A binder at this site on a RelE/ParE family toxin, from a type II toxin-antitoxin system of Alphaproteobacteria, had to suit mixed chemistry: an arginine-rich strand and loop beside helices bearing both acidic and hydrophobic side chains. All structures and outcomes here came from computation, with no assay behind any verdict.

Toxin: MKPYRVRYRPQAEADLDAIHDWLANVASTSRADAYVDQIIAHCDSFADLPHRGTMRDDLAPGLRTTPWRKRLTIGFRVFEEVREVAVVFIAWRGRNIDDIAELD

Starting nanobody: DVQLVESGGGLVNPGGSLRLSCAASGRAFEESTMGWFRQAPGKEREFVVAINSKEFIVDAVSLEGRFTISRDNAKNTVYLQINSLRPEDTAVYYCASDPKSGYFGLSLEELYDYWGQGTLVTVSS

Here is the predicted structure of the unmutated complex.
């Protein structure tokens, strides 16, 4: 069985950039880098368990969402024929310094 | 200085496949971000797909996963596999490079300092 591959849509890239910019401004570039690395590592893990999360066809056809660290919602789709996971967006509902503290 | 040479373009039938190659020379390829863009006749150049040094991949939502990027650091080459070709995929395809690896801006033309001359892909009707 082939593993899934994880890919990011430009909106998800822009979401990561916005998260990084905010954290770099309110904390440090080093903390922002570490947090973004953890988000990417988590999303990359979808390759192993791609059918996780909640189906949200009410928002968009084929969309799945999963929470991470209280304040993030990651939206993604699974394409079975090509065995890909597309990360569509990373919704961050706050500018909470506590998310930085969870980088341990 | 980085030099980029694309190859593999040509005339194909709808539903067919092509593999484009982009050979890079000069700076250390394995540290770079590589991107593919395309420009159809009469249109602005648009982002297709990019890959950074850590295999982080960003692709355009409008292409429905039909475009697959890969890199071979031993050959200093990035590839673009194009499947299920459609007439609207007819364009000049450009390889682009940013010598610094990162996670941001991969879809933006202004990230890339180095560009190839392009290779023409024509999908017949």
């Amino acid at each position: 069985m082939k593993p899934y591959r994880v890919r990011y849509r430009p909106q998800a890239e822009a979401d990561l950039d916005a998260i990084h910019d905010w954290l770099a401004n309110v904390a440090s570039t080093s903390r922002a880098d570490a947090y973004v690395d953890q988000i990417i590592a988590h999303c990359d893990s979808f390759a192993d368990l791609p059918h996780r999360g909640t189906m949200r066809d009410d928002l968009a056809p084929g969309l799945r969402t999963t929470p991470w660290r209280k304040r993030l919602t990651i939206g993604f789709r699974v394409f079975e024929e090509v065995r890909e996971v597309a990360v569509v967006f990373i919704a961050w509902r706050g500018r909470n310094i506590d998310d930085i503290a969870e980088l341990d | 200085d980085v030099q980029l040479v694309e190859s593999g373009g040509g005339l194909v039938n709808p539903g067919g496949s092509l593999r484009l190659s982009c050979a890079a020379s000069g700076r250390a390829f394995e540290e770079s971000t590589m991107g593919w863009f395309r420009q159809a006749p009469g249109k602005e150049r648009e982002f297709v797909v990019a890959i950074n040094s850590k295999e982080f991949i960003v692709d355009a939502v409008s292409l429905e996963g039909r475009f697959t990027i890969s890199r071979d650091n031993a050959k200093n080459t990035v590839y673009l596999q194009i499947n299920s070709l459609r007439p609207e995929d007819t364009a000049v395809y450009y390889c682009a490079s940013d010598p610094k690896s990162g996670y941001f801006g991969l879809s933006l033309e202004e990230l890339y300092d180095y560009w190839g001359q392009g290779t023409l892909v024509t999908v017949s009707s």

Numbering runs sequentially along each chain, not by an antibody scheme. Replaced residues always belong to the nanobody, and the partners they touch to the toxin.

The first step put aspartate in place of Tyr103, isoleucine in place of Phe104 and aspartate in place of Ser107, all in CDR3. Tyr103 had touched Ile40, Phe104 lay against Leu16, Asp17, His20 and Val36, and Ser107 met Pro10 and hydrogen-bonded to Glu13. The variant ranked far worse than the start and had no reliable pose. Trading aromatic rings for acid near an acidic helix probably hurt.

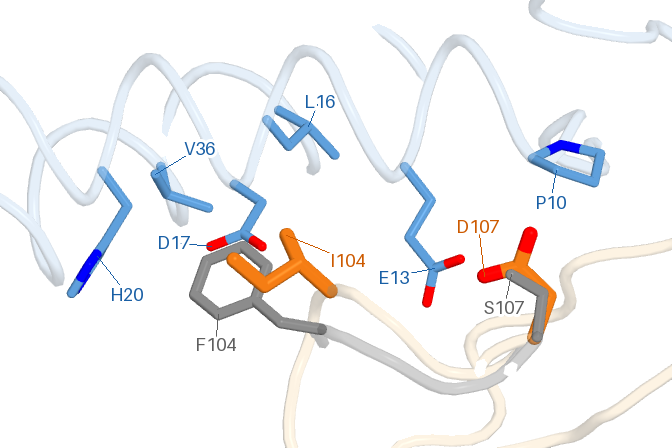
Isoleucine 104 and aspartate 107 overlaid on the earlier pose near Pro10, Glu13 and Leu16, with old side chains gray, new ones orange and toxin residues blue. Throughout, dashed lines are the polar contacts of just the one model drawn; only those that persist from model to model count as bonds in the text.

Next came proline in place of CDR2's Ile57, which touched Arg7 and paired backbones with Tyr8, and tyrosine in place of Phe104 on the helices. The calculation strongly disfavored this, leaving the pose uncertain. Proline lacks an amide hydrogen and may have disrupted the pairing, though the tyrosine could also have contributed.

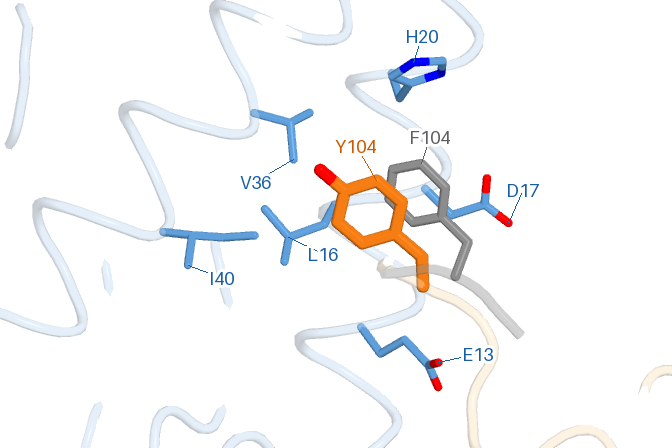
Tyrosine 104 overlaid on the earlier pose, with Leu16, Asp17, His20 and Val36.

The third step tried tyrosine in place of Ser107, Glu13's hydrogen-bond partner, and serine in place of Leu111, which had no stable contact. This design was predicted to bind better and became the running best. Tyr107 rested on Pro10 and Glu13, the nanobody's Leu106 gained packing against Glu13, and Ser111 stayed clear. Broader coverage of the helix may explain the gain.

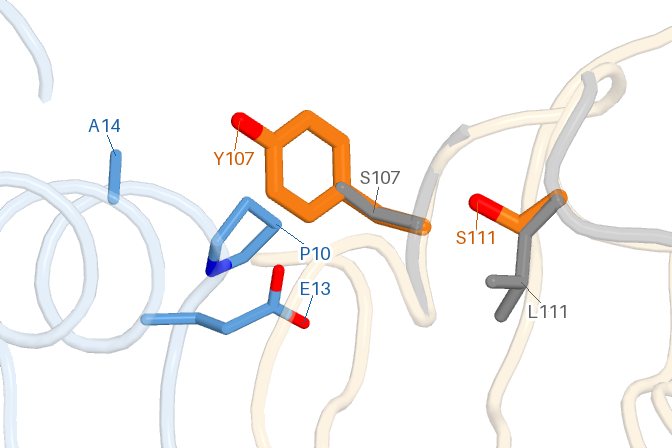
Tyrosine 107 and serine 111, with Pro10, Glu13 and Ala14.

Glycine in place of Val58, tryptophan in place of Tyr103 and isoleucine in place of Leu106 followed. Val58 had covered Tyr8, Pro10 and Glu13; Tyr103 now touched Val36 and Ile40 and hydrogen-bonded to Asp37; Leu106 lay against Glu13, bonding through its backbone. The combination ranked far worse, with no dependable pose. Glycine plausibly left a cavity, while the others reshaped CDR3.

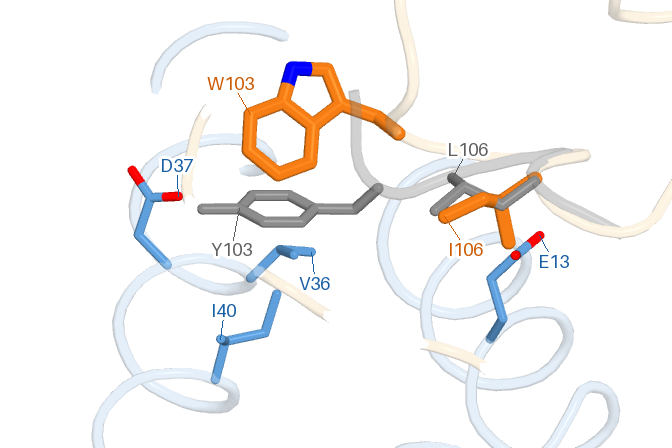
Tryptophan 103 and isoleucine 106 overlaid on the earlier pose, with Glu13, Val36, Asp37 and Ile40.

The fifth step used isoleucine in place of Val58, beside Tyr8 and Pro10, and asparagine in place of Phe104, beside Leu16 and Val36. Predicted binding was much worse, and the model could not place the nanobody confidently. A small polar amide seemed a poor substitute for the ring.

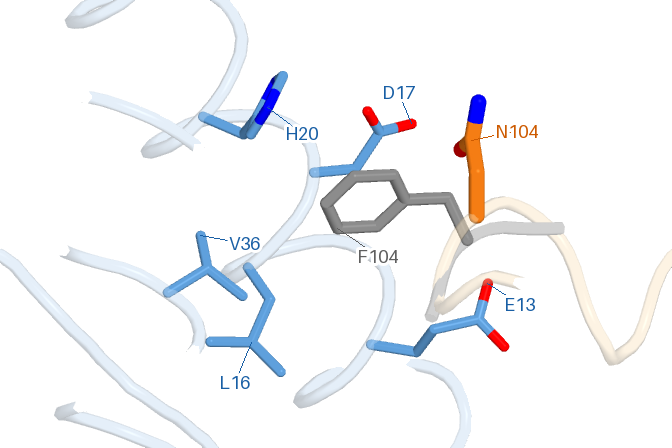
Asparagine 104 overlaid on the earlier pose, with Leu16, Asp17, His20 and Val36.

Then came lysine in place of Gly105, whose backbone bonded to Glu13, and phenylalanine in place of Tyr107, over Pro10 and Glu13. The calculation favored the pair, making it the running best. Lys105 kept the backbone bond and added a salt bridge to Asp17, a plausible source of the gain. Phe107 covered the same residues as tyrosine, while packing against Glu13 was gained by the nanobody's Phe56 and lost by Leu106.

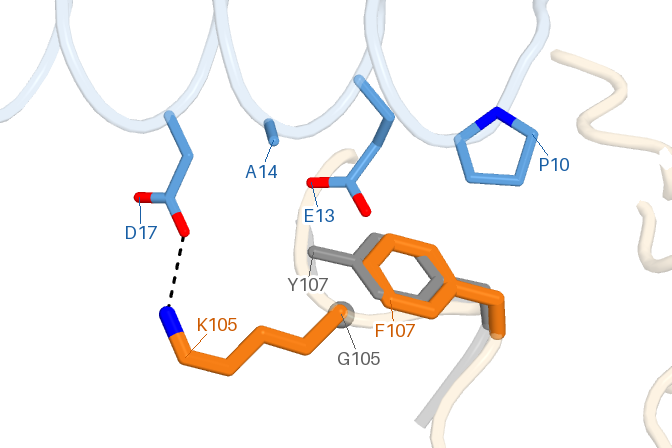
Lysine 105 and phenylalanine 107, with Pro10, Glu13, Ala14 and Asp17.

The seventh step introduced glutamate in place of Asp59, arginine in place of Asp98 and serine in place of Phe107. Asp59 had formed salt bridges with Arg7 and Arg9 and paired backbones with Tyr8, Asp98 had no lasting partner, and Phe107 covered Pro10 and Glu13. The result ranked better and took over as the running best. Ser107 hydrogen-bonded to Glu13 through side chain and backbone, which may have helped. Glu59 kept Arg7 and Tyr8 but lost Arg9 and approached the like-charged Glu84, Phe56 lost Glu13, and Arg98 made no steady contact. The contacts therefore explained the gain only partly.

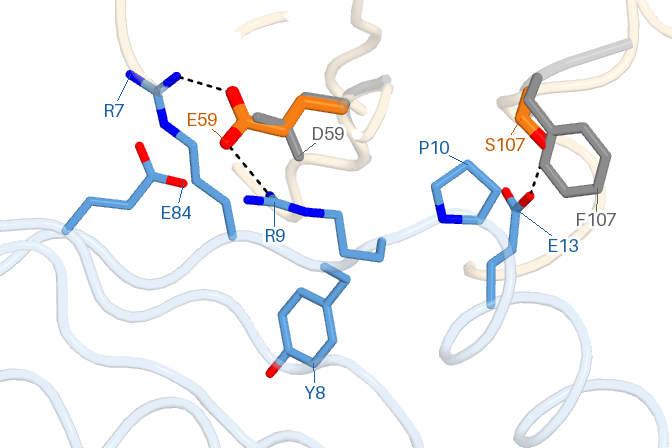
Glutamate 59 and serine 107, with Arg7, Tyr8, Arg9, Pro10, Glu13 and Glu84.

Valine in place of Phe56, which lay on Tyr8, Leu16 and Ile40, was combined with valine in place of Phe104, which shared Leu16. The variant was heavily disfavored and lacked a trustworthy pose. Short side chains probably could not fill the space the rings had occupied.

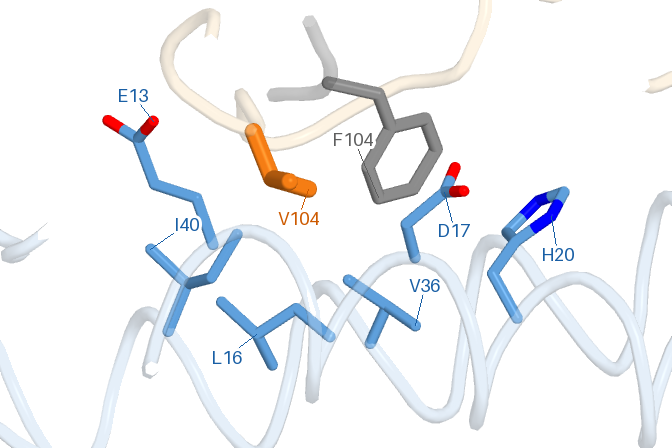
Valine 104, with Leu16, Asp17, His20, Val36 and Ile40.

The ninth step placed tryptophan in place of Ile57, next to Arg7, and lysine in place of Phe104, on the helical patch. It ranked far worse, without a settled pose. Bulk beside the strand or charge against Leu16 and Val36 could have been responsible.

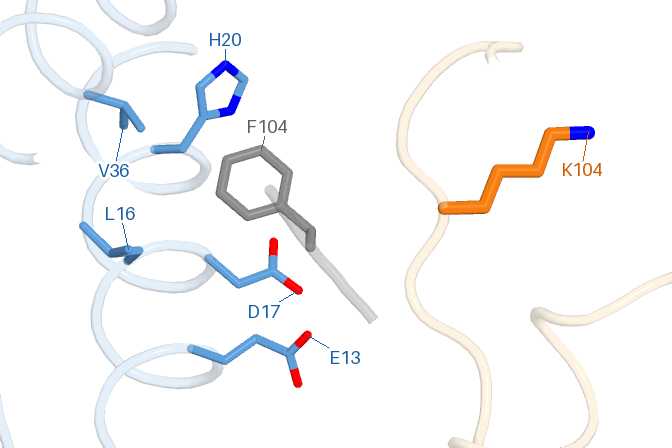
Lysine 104 overlaid on the earlier pose, with Leu16, Asp17, His20 and Val36.

Tyrosine in place of Phe104, on that same patch, was then paired with glycine in place of Leu106, a backbone partner of Glu13. This was predicted to bind far worse, in a different pose. Tyr104 touched His20, Val36 and Ile40 and hydrogen-bonded to Asp33, while Gly106 only grazed the toxin. The hydroxyl may have drawn the ring away from Leu16, or glycine may have loosened the loop.

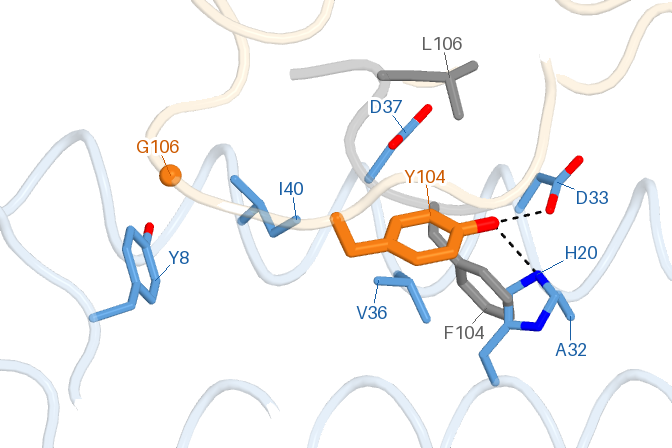
Tyrosine 104 and glycine 106 with the old binder overlaid on the new pose, near His20, Asp33, Val36 and Ile40.

The eleventh step brought leucine in place of Glu59, valine in place of Tyr103 and lysine in place of Ser107. The originals had engaged Arg7 and Tyr8, Val36 and Ile40, and Pro10 and Glu13, respectively. The design ranked much worse and its pose shifted. Leu59 had no stable partner, Val103 moved to Asp17 and His20, and Lys107 formed a salt bridge with Asp37. The nanobody's Val58, Phe67 and Lys105 lost Tyr8, Arg7 and Asp17, respectively, suggesting that the original anchors had slipped.

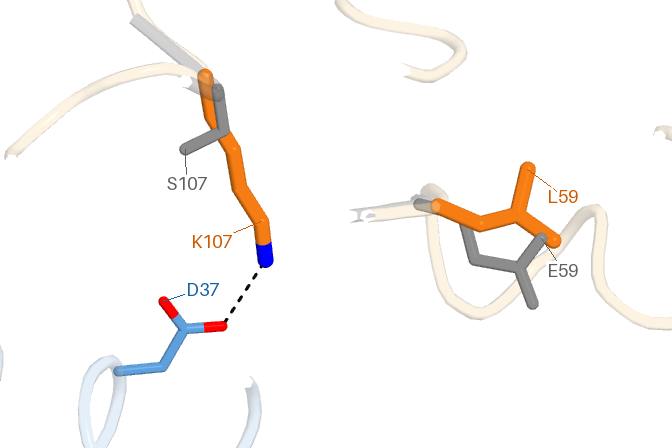
Leucine 59 and lysine 107 with the old binder overlaid on the new pose, and Asp37.

Arginine in place of Glu59, Arg7's salt-bridge partner, came next, with valine in place of Tyr103, over Val36 and Ile40. The calculation strongly disfavored them and gave no firm pose. Repulsion from Arg7 and lost aromatic packing were both likely costs.

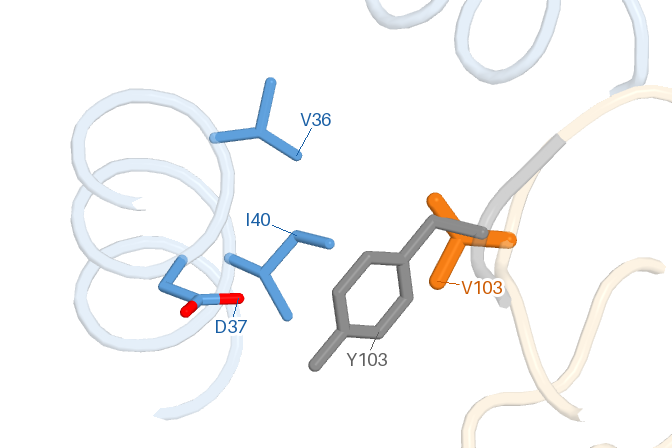
Valine 103 overlaid on the earlier pose, with Val36, Asp37 and Ile40.

The thirteenth step tested glutamate in place of Ile57, against Arg7; glutamate in place of Pro99, which had no regular contact; and glycine in place of Lys105, Asp17's partner. The ranking was essentially unchanged, so the running best stayed. Glu57 kept the Tyr8 pairing and formed salt bridges with Arg5 and Arg7, Glu99 stayed clear, and Gly105 retained only the Glu13 backbone bond. The new bridges may have offset the lost one.

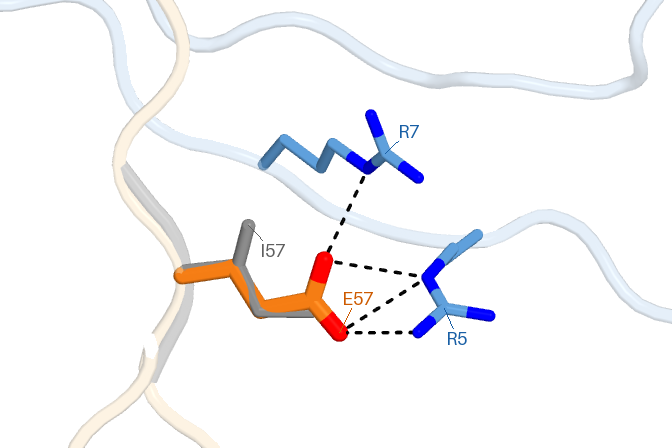
Glutamate 57, with Arg5 and Arg7.

Threonine in place of Glu59, at Arg7 and Tyr8, then accompanied lysine in place of Phe104, at Leu16 and its neighbors. The pair was predicted to bind worse and docked differently. Thr59 made a backbone bond to Gln38, and Lys104 merely brushed Ile40. Neither apparently could fill its predecessor's role.

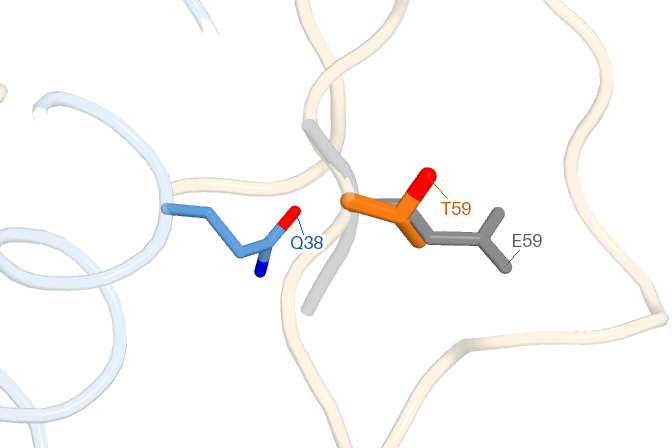
Threonine 59 with the old binder overlaid on the new pose, and Gln38.

The fifteenth step set leucine in place of Phe104, on the helical patch, and asparagine in place of Ser107, at Pro10 and Glu13. It ranked far worse, with the pose unresolved. Hydrophobicity without a flat ring may have been insufficient, though asparagine could share the blame.

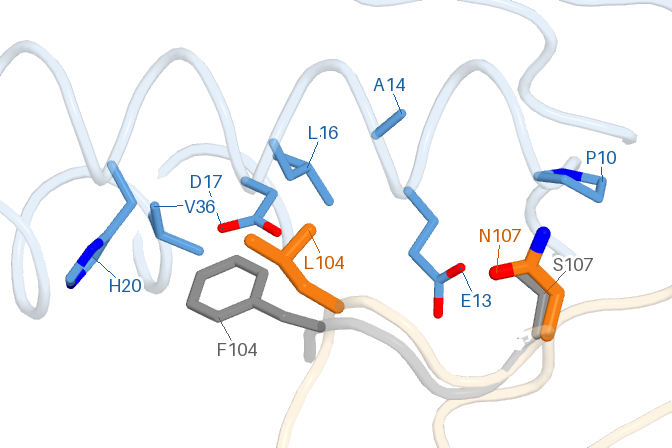
Leucine 104 and asparagine 107 overlaid on the earlier pose, with Pro10, Glu13, Leu16 and His20.

Histidine in place of Lys105, which bridged to Asp17, was tried with tyrosine in place of Ser107, which bonded to Glu13. The calculation disfavored this variant. His105 kept the Glu13 backbone bond but offered Asp17 only a hydrogen bond, and Tyr107 covered Pro10 and Glu13 without serine's bonds. Tyrosine had appeared in an earlier improvement, so its effect probably depended on the accompanying replacements.

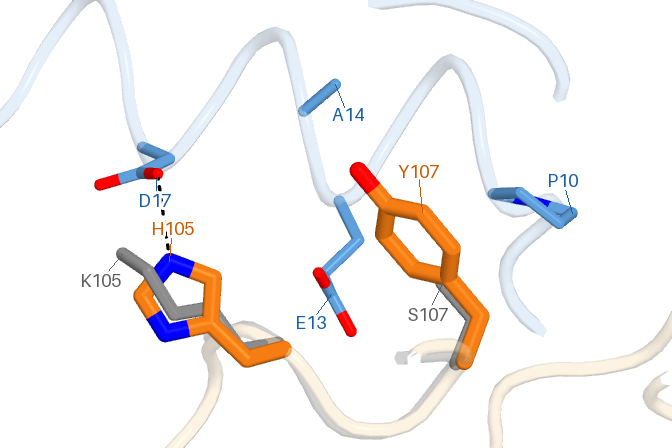
Histidine 105 and tyrosine 107, with Pro10, Glu13, Ala14 and Asp17.

The best design overall came from the seventh step. It carried Glu59, Arg98, Lys105 and Ser111, had a confidently modelled interface, and was predicted to bind far better than the start.

Final nanobody: DVQLVESGGGLVNPGGSLRLSCAASGRAFEESTMGWFRQAPGKEREFVVAINSKEFIVEAVSLEGRFTISRDNAKNTVYLQINSLRPEDTAVYYCASRPKSGYFKLSLEESYDYWGQGTLVTVSS

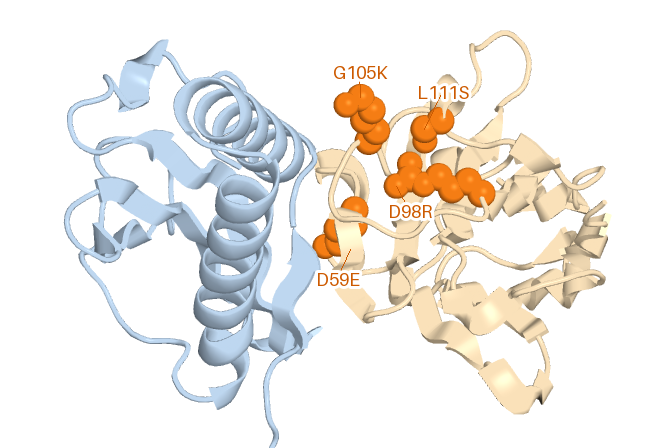
The final complex, toxin pale blue and nanobody pale orange, with side chains differing from the start as orange spheres.

Overall, the predictions favored a CDR2 whose backbone at 57 and 59 paired with the toxin's Tyr8, with an acid at 59 facing Arg7 and valine at 58 against Pro10. They favored aromatic rings at 56, 103 and 104 over the toxin's Leu16, Val36 and Ile40. Every variant lacking Phe104 ranked worse, although it was never replaced alone. At the acidic helix, the preferred design bonded to Glu13 through the backbone of 105 to 107 and through Ser107's hydroxyl, with Lys105 reaching Asp17. Position 107 also accepted aromatic rings, and 57 accepted glutamate.

Judging from combined replacements, the things to avoid were shrinking the rings at 56, 103 and 104 or making them more polar, removing or reversing the charge at 59, proline or tryptophan at 57, and glycine at 58 or 106.